# Side-chain chemistry of a minibinder against a cytochrome c oxidase subunit

A surface where helices meet loops poses a mixed chemical problem. Nonpolar side chains lie beside charged and polar groups, and a binder must compensate for the water it displaces from the latter. The site considered here, on a eukaryotic cytochrome c oxidase subunit, was of this kind.

Target sequence: MAEDGENDGMEIKLETAPHDPRFQTTNQAKHCWSRYIEYHACVKQKGEEDSECQKFKRWYKSLCPNEWLENWDEQRASGTFPGPV

Starting minibinder, 68 residues: SRARILRRLERLARFVNEHPDRPSEELVRRRRRILRAARAEPDAGSPEGRDIRDEIDFLIAKVKQALQ

In silico complex, binder last:
């Protein structure tokens, strides 16, 4: 079997979805950021115990790297978080 | 180019999947190489260039987490 591993395009054979600026498969960093902001905006408006806010919490925790969340939580606590919340 | 950087990211993800016990030094070295290439792109300061760097950092953070 002629393997083109030196080109390392094997996984690229799987078709990539057309580019969509809102939901790119290579844009998970922005997706994670958006869900984190969504949660904290929800909490500010409705409180931590709100069931919708708890849903947003589960979403961002499943998506975002733990290291990023720890850093962002620390930044928010110290007032240095670069986001709107 | 963006296509070249994306191909390198996919190679890094595959390397991690095939070598789950590989030392983290190799991961750090590959991360530095990819970041250096991304910063050398003519549009590295553009929104697209920043998005690529963020996605590299995201992938590496997820890989580090999975290796623990």
């Amino acid at each position: 079997m002629a393997e083109d591993g030196e080109n390392d395009g094997m996984e690229i054979k799987l078709e990539t979805a057309p580019h969509d600026p809102r939901f790119q498969t290579t844009n998970q960093a922005k997706h994670c950021w958006s869900r984190y902001i969504e949660y904290h905006a929800c909490v500010k408006q409705k409180g931590e115990e709100d069931s919708e806010c708890q849903k947003f919490k589960r979403w961002y925790k499943s998506l975002c790297p733990n290291e990023w969340l720890e850093n962002w939580d620390e930044q928010r606590a110290s007032g240095t978080f670069p986001g709107p919340v | 180019s963006r296509a070249r950087i994306l191909r390198r990211l996919e190679r890094l993800a595959r390397f991690v999947n095939e070598h789950p016990d590989r030392p983290s030094e190799e991961l750090v070295r590959r991360r530095r190489r990819i970041l250096r290439a991304a910063r050398a792109e003519p549009d590295a300061g553009s929104p697209e260039g920043r998005d690529i760097r963020d996605e590299i950092d995201f992938l590496i953070a997820k890989v580090k987490q999975a290796l623990q």

Nothing was measured in a laboratory: all structures and outcomes were computed by a predictive model. The starting binder met the target mainly through its third helix. Each design was compared with its parent sequence, the best obtained up to that point. Throughout, swapped residues belong to the binder and their contact partners to the target.

## R14K+E55Q+A61V

Glu55 lay against Thr26, Asn27 and Gln28 and hydrogen-bonded to the backbone of Gln28 and Ala29. Ala61 rested on Pro65, and Arg14 had no consistent partner. With these swaps in place, the binder was predicted to fall far short of the parent sequence. No reliable complex emerged. Gln28 and Ala29 begin a target helix, where exposed backbone NH groups may prefer a carboxylate to a neutral amide, although E55Q was not tested alone.

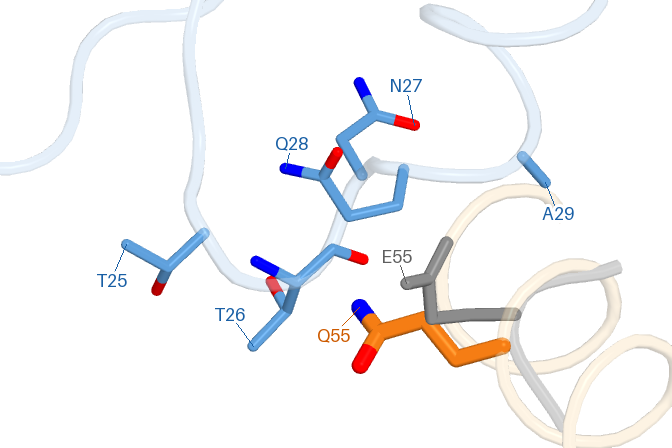
E55Q overlaid on the parent pose near target Thr25 to Ala29, with the old side chain gray, the new one orange and target residues blue. Throughout, dashed lines are the polar contacts of just the one model drawn; a bond that most other predictions lack is treated as absent in the text.

## R11E+D54A+K62Y

Lys62 hydrogen-bonded to the Leu63 backbone and leaned on Pro65, Asp54 grazed Ala29 and Trp68, and Arg11 made no lasting contact. The combination likely disfavored complex formation strongly. The binder could not be placed with confidence, perhaps because a rigid tyrosine could not reach the backbone as lysine had.

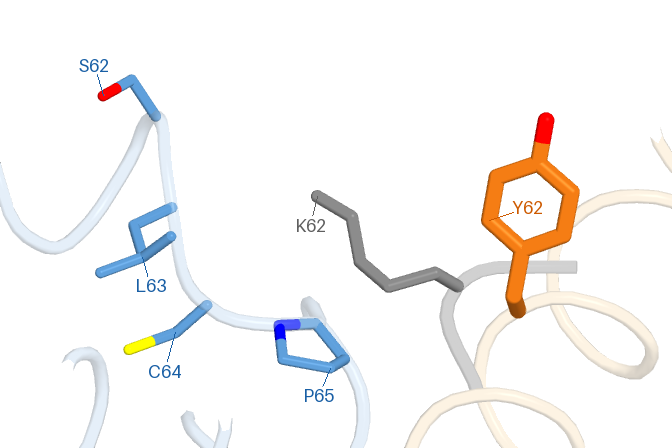
K62Y overlaid on the parent pose beside target Ser62 to Pro65.

## E55D+D57E

These swaps shortened the acid bound to the Gln28 and Ala29 backbone and lengthened Asp57, which brushed Trp68. Adding them was expected to make binding no different, and they were not retained. In a shifted pose, Asp55 gave up packing against Thr26 but bonded to the backbone of Asn27, Gln28 and Ala29, while binder Phe58 reached target Leu63. The shift apparently accommodated the shorter carboxylate.

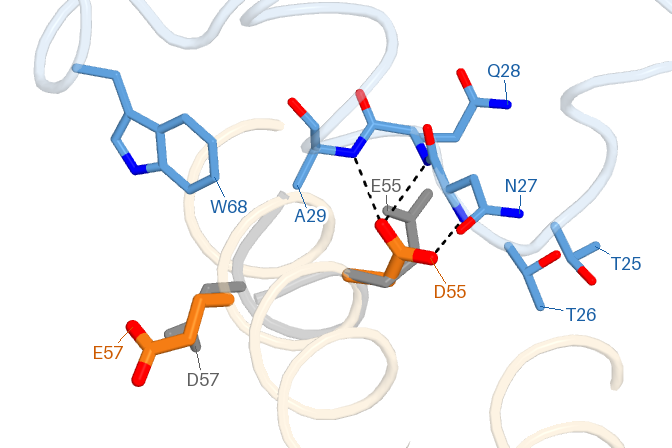
E55D+D57E near target Thr25 to Ala29 and Trp68, with the parent overlaid on the new pose.

## R7G+K62E

Arg7 had no regular partner, whereas Lys62 engaged Leu63 and Pro65. With both replaced, the binder was predicted to underperform the parent sequence badly, and its placement was uncertain. Glutamate cannot donate a hydrogen bond to a backbone carbonyl, and glycine may also have loosened the binder's first helix.

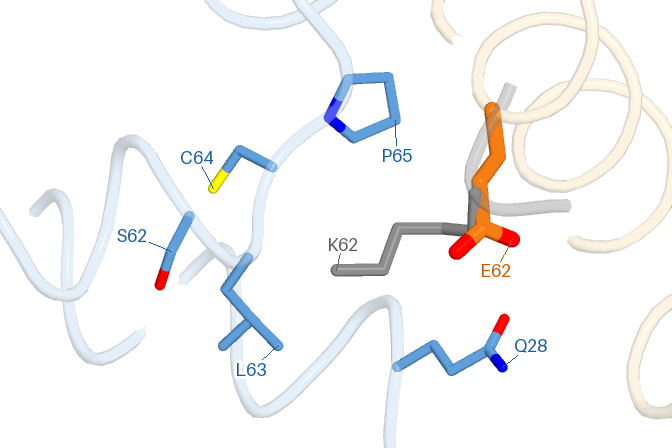
K62E with target Gln28 and Ser62 to Pro65.

## D51E+Q65T

Asp51 formed a salt bridge with Lys30, and Gln65 lay against Asn66 and bonded to its backbone. This pair likely hindered complex formation severely. No dependable pose resulted. A longer acid may have misaligned the salt bridge, or the short, branched threonine may have missed the backbone.

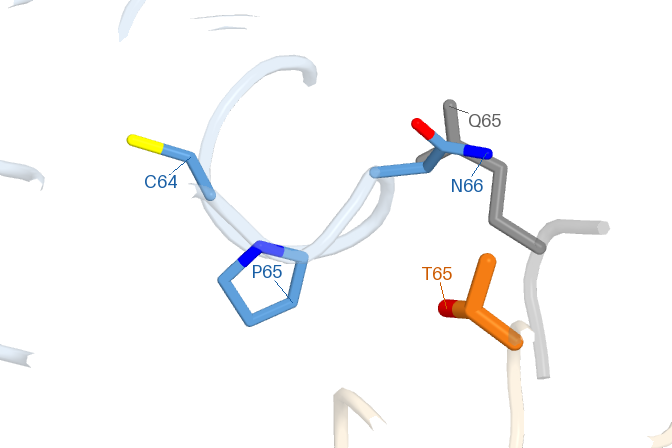
Q65T beside target Cys64, Pro65 and Asn66.

## R7K+R11N+F58Y

Phe58 sat among Gln28, Ala29, Pro65 and Trp68, while neither arginine consistently touched the target. Adding these swaps was expected to leave binding about the same, and the parent sequence stood. The pose shifted, and Tyr58 kept the ring's partners while gaining packing and a backbone hydrogen bond at Leu63. The cost of desolvating its hydroxyl may have offset that gain.

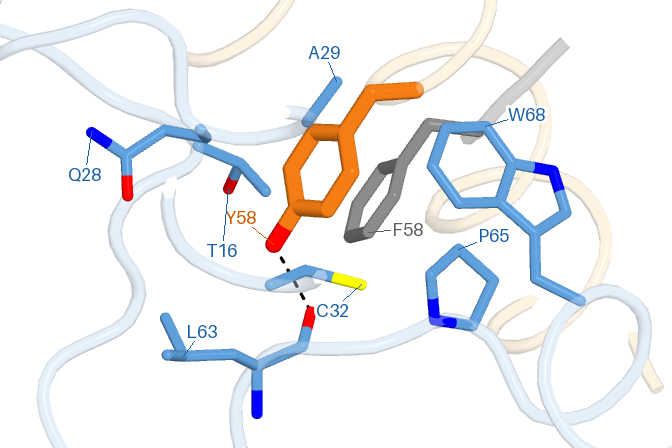
F58Y among target Gln28, Ala29, Cys32, Leu63, Pro65 and Trp68.

## R30S+R31L+D57R

Arg30 and Arg31, in the second helix, lacked stable target contacts, and Asp57 only skimmed Trp68. With these swaps in place, the binder was predicted to outperform the parent sequence by a wide margin, and it became the new parent. Arg57 still only skimmed Trp68. Elsewhere, binder Leu9 gained contact with target Thr26, and binder Lys64 lost its salt bridge to target Glu67. These contacts did not readily explain the gain, and no single swap could be credited.

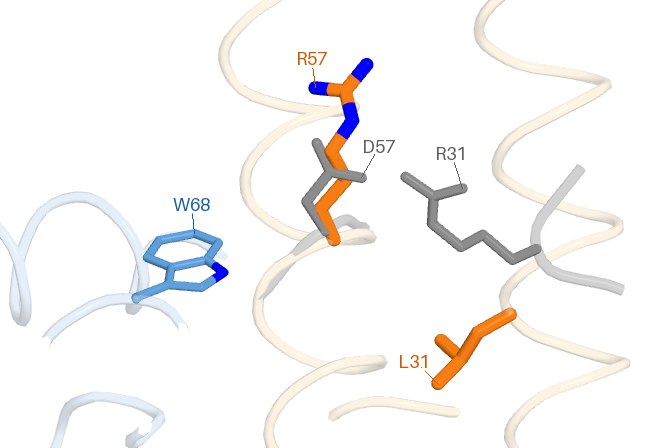
D57R and R31L, shown with target Trp68.

## K62W+Q65Y

Lys62 now bonded to the backbone of both Ser62 and Leu63, and Gln65 to that of Asn66. The aromatic swaps likely disfavored complex formation greatly. No trustworthy pose was found, suggesting that bulky rings substituted poorly for flexible polar side chains here.

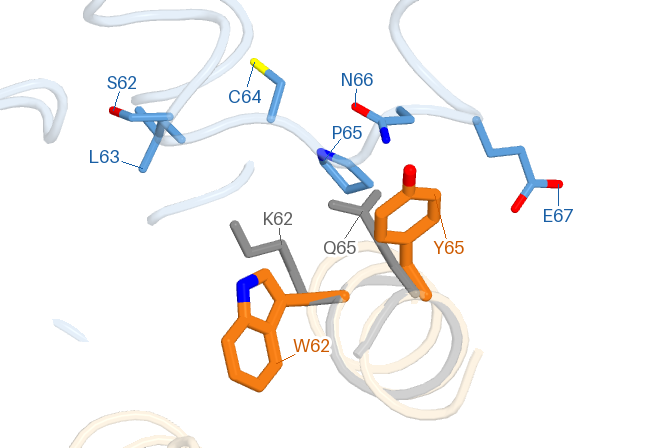
K62W+Q65Y overlaid on the parent pose along target Ser62 to Glu67.

## N17Q+D54Q

Asn17, in the first helix, lightly touched Thr25, as Asp54 did Ala29 and Trp68. Adding the glutamines was expected to tighten binding, and both were carried forward. Gln17 remained marginal, but Gln54 settled against Trp68. A longer, neutral side chain plausibly suited the indole ring better, though its contribution was not isolated.

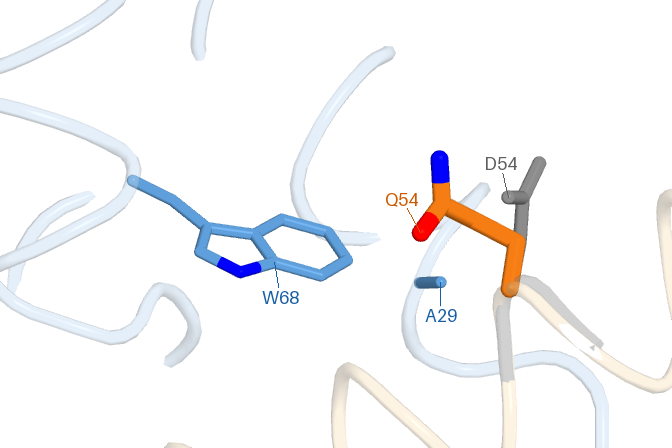
D54Q beside target Ala29 and Trp68.

## Q54A+E55T+K62R

Gln54 rested on Trp68, while Glu55 and Lys62 held separate stretches of target backbone. With all three replaced, the binder was predicted to trail the parent sequence by far. Its position was unresolved. Alanine and threonine probably lacked the necessary reach, and arginine preserved lysine's charge but not its geometry.

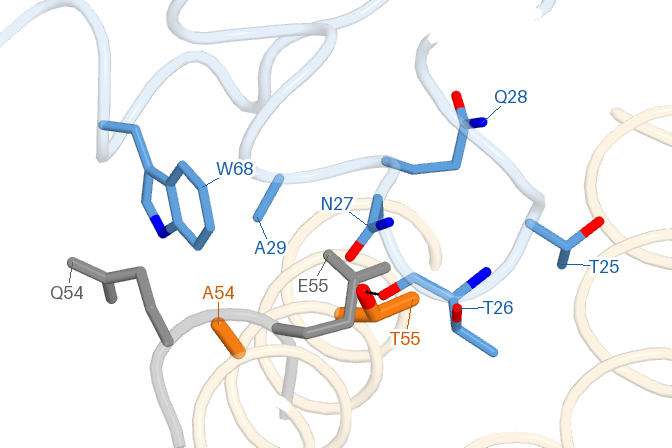
E55T and Q54A with target Thr25 to Ala29 and Trp68.

## P20E+E55D+R57E

Pro20, in a loop, contacted Met1, Glu55 engaged Thr26 through Ala29, and Arg57 grazed Trp68. These swaps likely worked heavily against complex formation. Asp55 maintained backbone bonds, but the pose shifted, Glu20 lost Met1, and binder Leu9 and Gln54 stopped packing against target Thr26 and Trp68, respectively. Because Asp55 and Glu57 had been tolerated together earlier, the loss may have reflected P20E or the undoing of more recent gains.

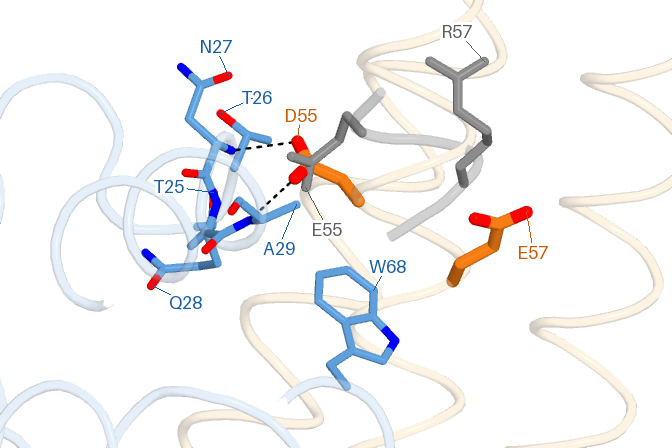
E55D and R57E with target Thr25 to Ala29 and Trp68.

## F58W+K62M

Phe58 was by now surrounded by Gln28, Ala29, Cys32, Leu63, Pro65 and Trp68, and Lys62 bonded to the Ser62 and Leu63 backbone. Adding these swaps was expected to weaken binding greatly. Trp58 bonded to the Leu63 backbone but no longer packed against Cys32 or Leu63, Met62 retained only Pro65, and binder Leu9 lost Thr26. Both an oversized ring and the missing amine could have contributed.

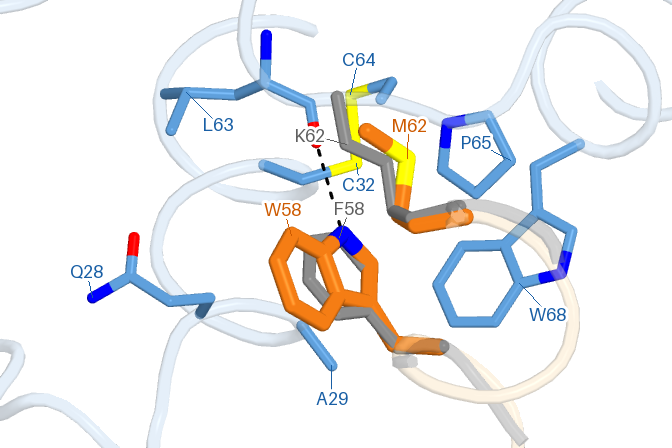
F58W+K62M among target Gln28, Ala29, Cys32, Leu63, Pro65 and Trp68.

## E10K+K62H

Glu10, in the first helix, lay against Thr26, while Lys62 engaged Ser62, Leu63 and Pro65. With these swaps in place, the binder was predicted to underperform the parent sequence. Lys10 still touched Thr26, and His62 kept the Leu63 bond and Pro65 contact but lost the bond to target Ser62. The shorter, largely neutral histidine seemed only a partial substitute, although the charge reversal at position 10 may also have mattered.

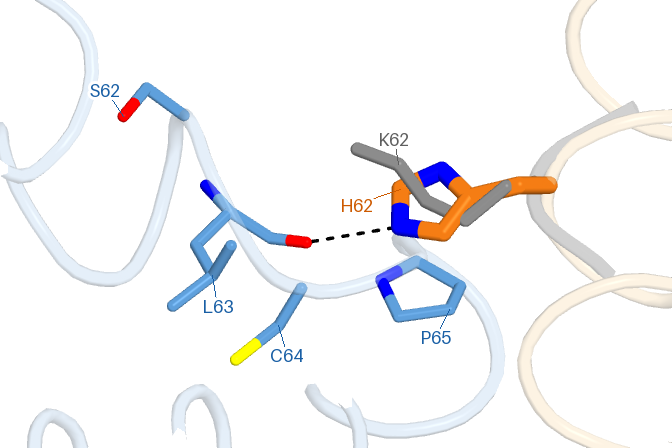
K62H beside target Ser62 to Pro65.

## Q54F+E55Y+K62F

Aromatic rings replaced Gln54, which touched Trp68, and the backbone-binding Glu55 and Lys62. The set likely disfavored complex formation sharply. No credible pose emerged, presumably because added nonpolar surface could not replace charged hydrogen bonds.

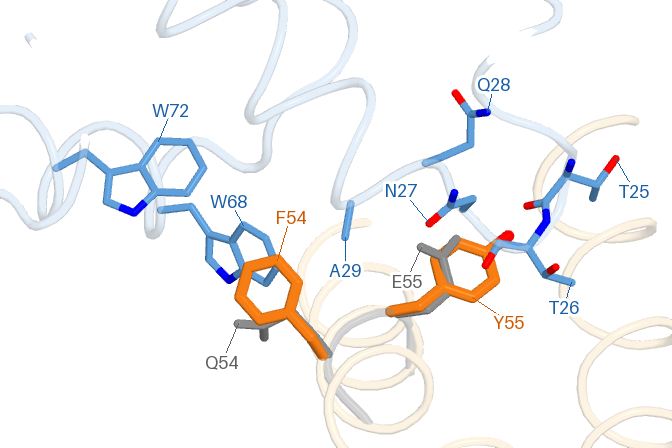
E55Y and Q54F overlaid on the parent pose near target Thr25 to Ala29, Trp68 and Trp72.

## E55L+A61F

Glu55 capped the target helix at Gln28 and Ala29, and Ala61 sat against Pro65. Adding these hydrophobic swaps was expected to make binding much weaker. The complex could not be modelled reliably. Leucine cannot accept hydrogen bonds through its side chain, and phenylalanine may have crowded Pro65.

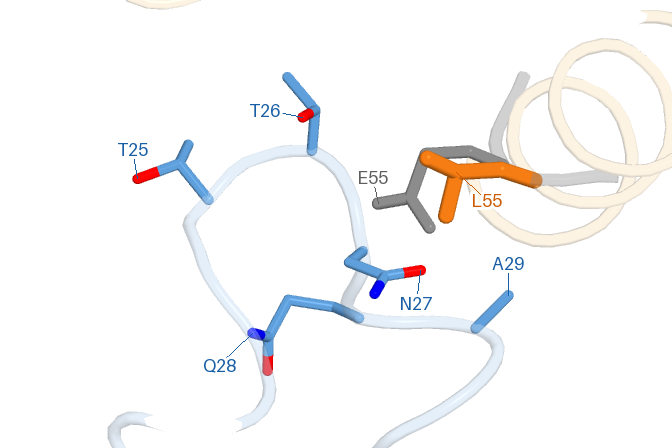
E55L overlaid on the parent pose near target Thr25 to Ala29.

## R39E+R57K+Q65S

Arg39, in the second helix, had no persistent partner, Arg57 brushed Trp68, and Gln65 held the Asn66 backbone. With these swaps in place, the binder was predicted to fall below the parent sequence. Glu39 and Lys57 remained peripheral. Ser65 hydrogen-bonded to Asn66 but lost the backbone bond and the packing, while binder Gln54 moved from target Trp68 to Ala29. Serine's shorter reach was one plausible cause.

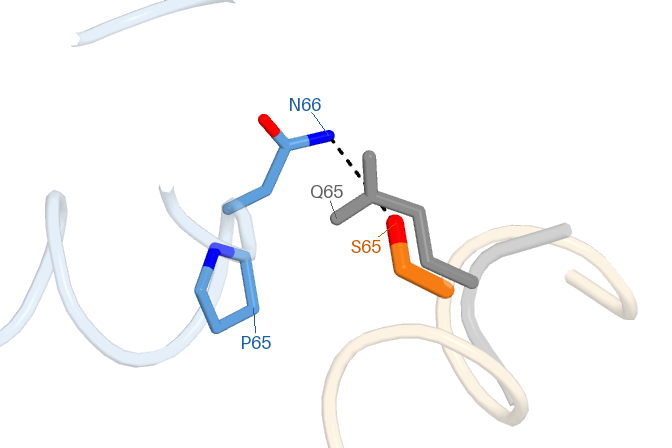
Q65S beside target Pro65 and Asn66.

## Q54L+E55D

Gln54 leaned on Trp68, and Glu55 spanned Thr26 to Ala29. These swaps likely disfavored complex formation strongly. Leu54 contacted both Ala29 and Trp68, and Asp55 bonded to the backbone of Asn27 through Ala29, but neither Asp55 nor binder Leu9 packed against Thr26. Since Asp55 had once lost Thr26 without penalty, its effect may have depended on the surrounding sequence, or leucine may have been responsible.

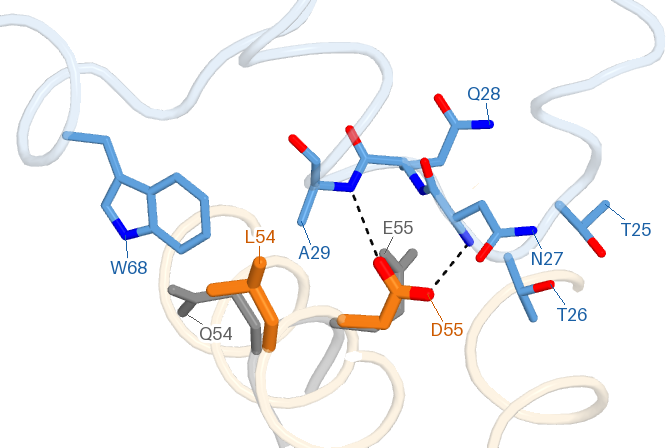
E55D+Q54L with target Thr25 to Ala29 and Trp68.

## The resulting design and the preferences of the site

The best design carried N17Q+R30S+R31L+D54Q+D57R. It was predicted to be far better than the starting binder, with a confidently modelled interface.

Final sequence: SRARILRRLERLARFVQEHPDRPSEELVRSLRRILRAARAEPDAGSPEGRDIRQEIRFLIAKVKQALQ

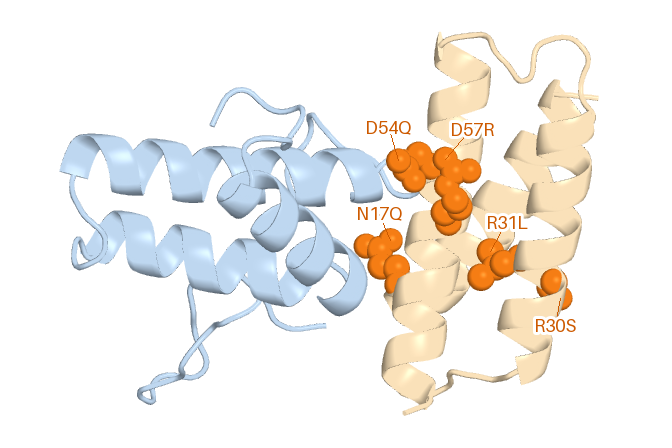
The final complex, with the target pale blue, the binder pale orange and side chains that differ from the start as orange spheres.

The predictions favored a third helix that presented an aromatic ring between charged side chains bound to the target backbone. Binder position 55 suited a carboxylate directed at target Gln28 and Ala29, with glutamate safer than aspartate. Position 62 suited lysine, directed at target Ser62 and Leu63; every design that replaced it fared worse, although always alongside other swaps. Between them, Phe58 filled the patch around target Pro65 and Trp68, where tyrosine was also tolerated.

Around this core, the favored binder kept Asp51 paired with target Lys30, Gln54 against Trp68, a small Ala61 on Pro65 and Gln65 reaching the Asn66 backbone. Its Leu9, Glu10 and Ala13 covered target Thr25 and Thr26, and its Pro20 met Met1. Binder Ser30, Leu31 and Arg57 were favored as a group despite little direct contact. The predictions argued against removing the charges at positions 55 and 62, shortening Gln65, or exchanging backbone hydrogen bonds for hydrophobic bulk.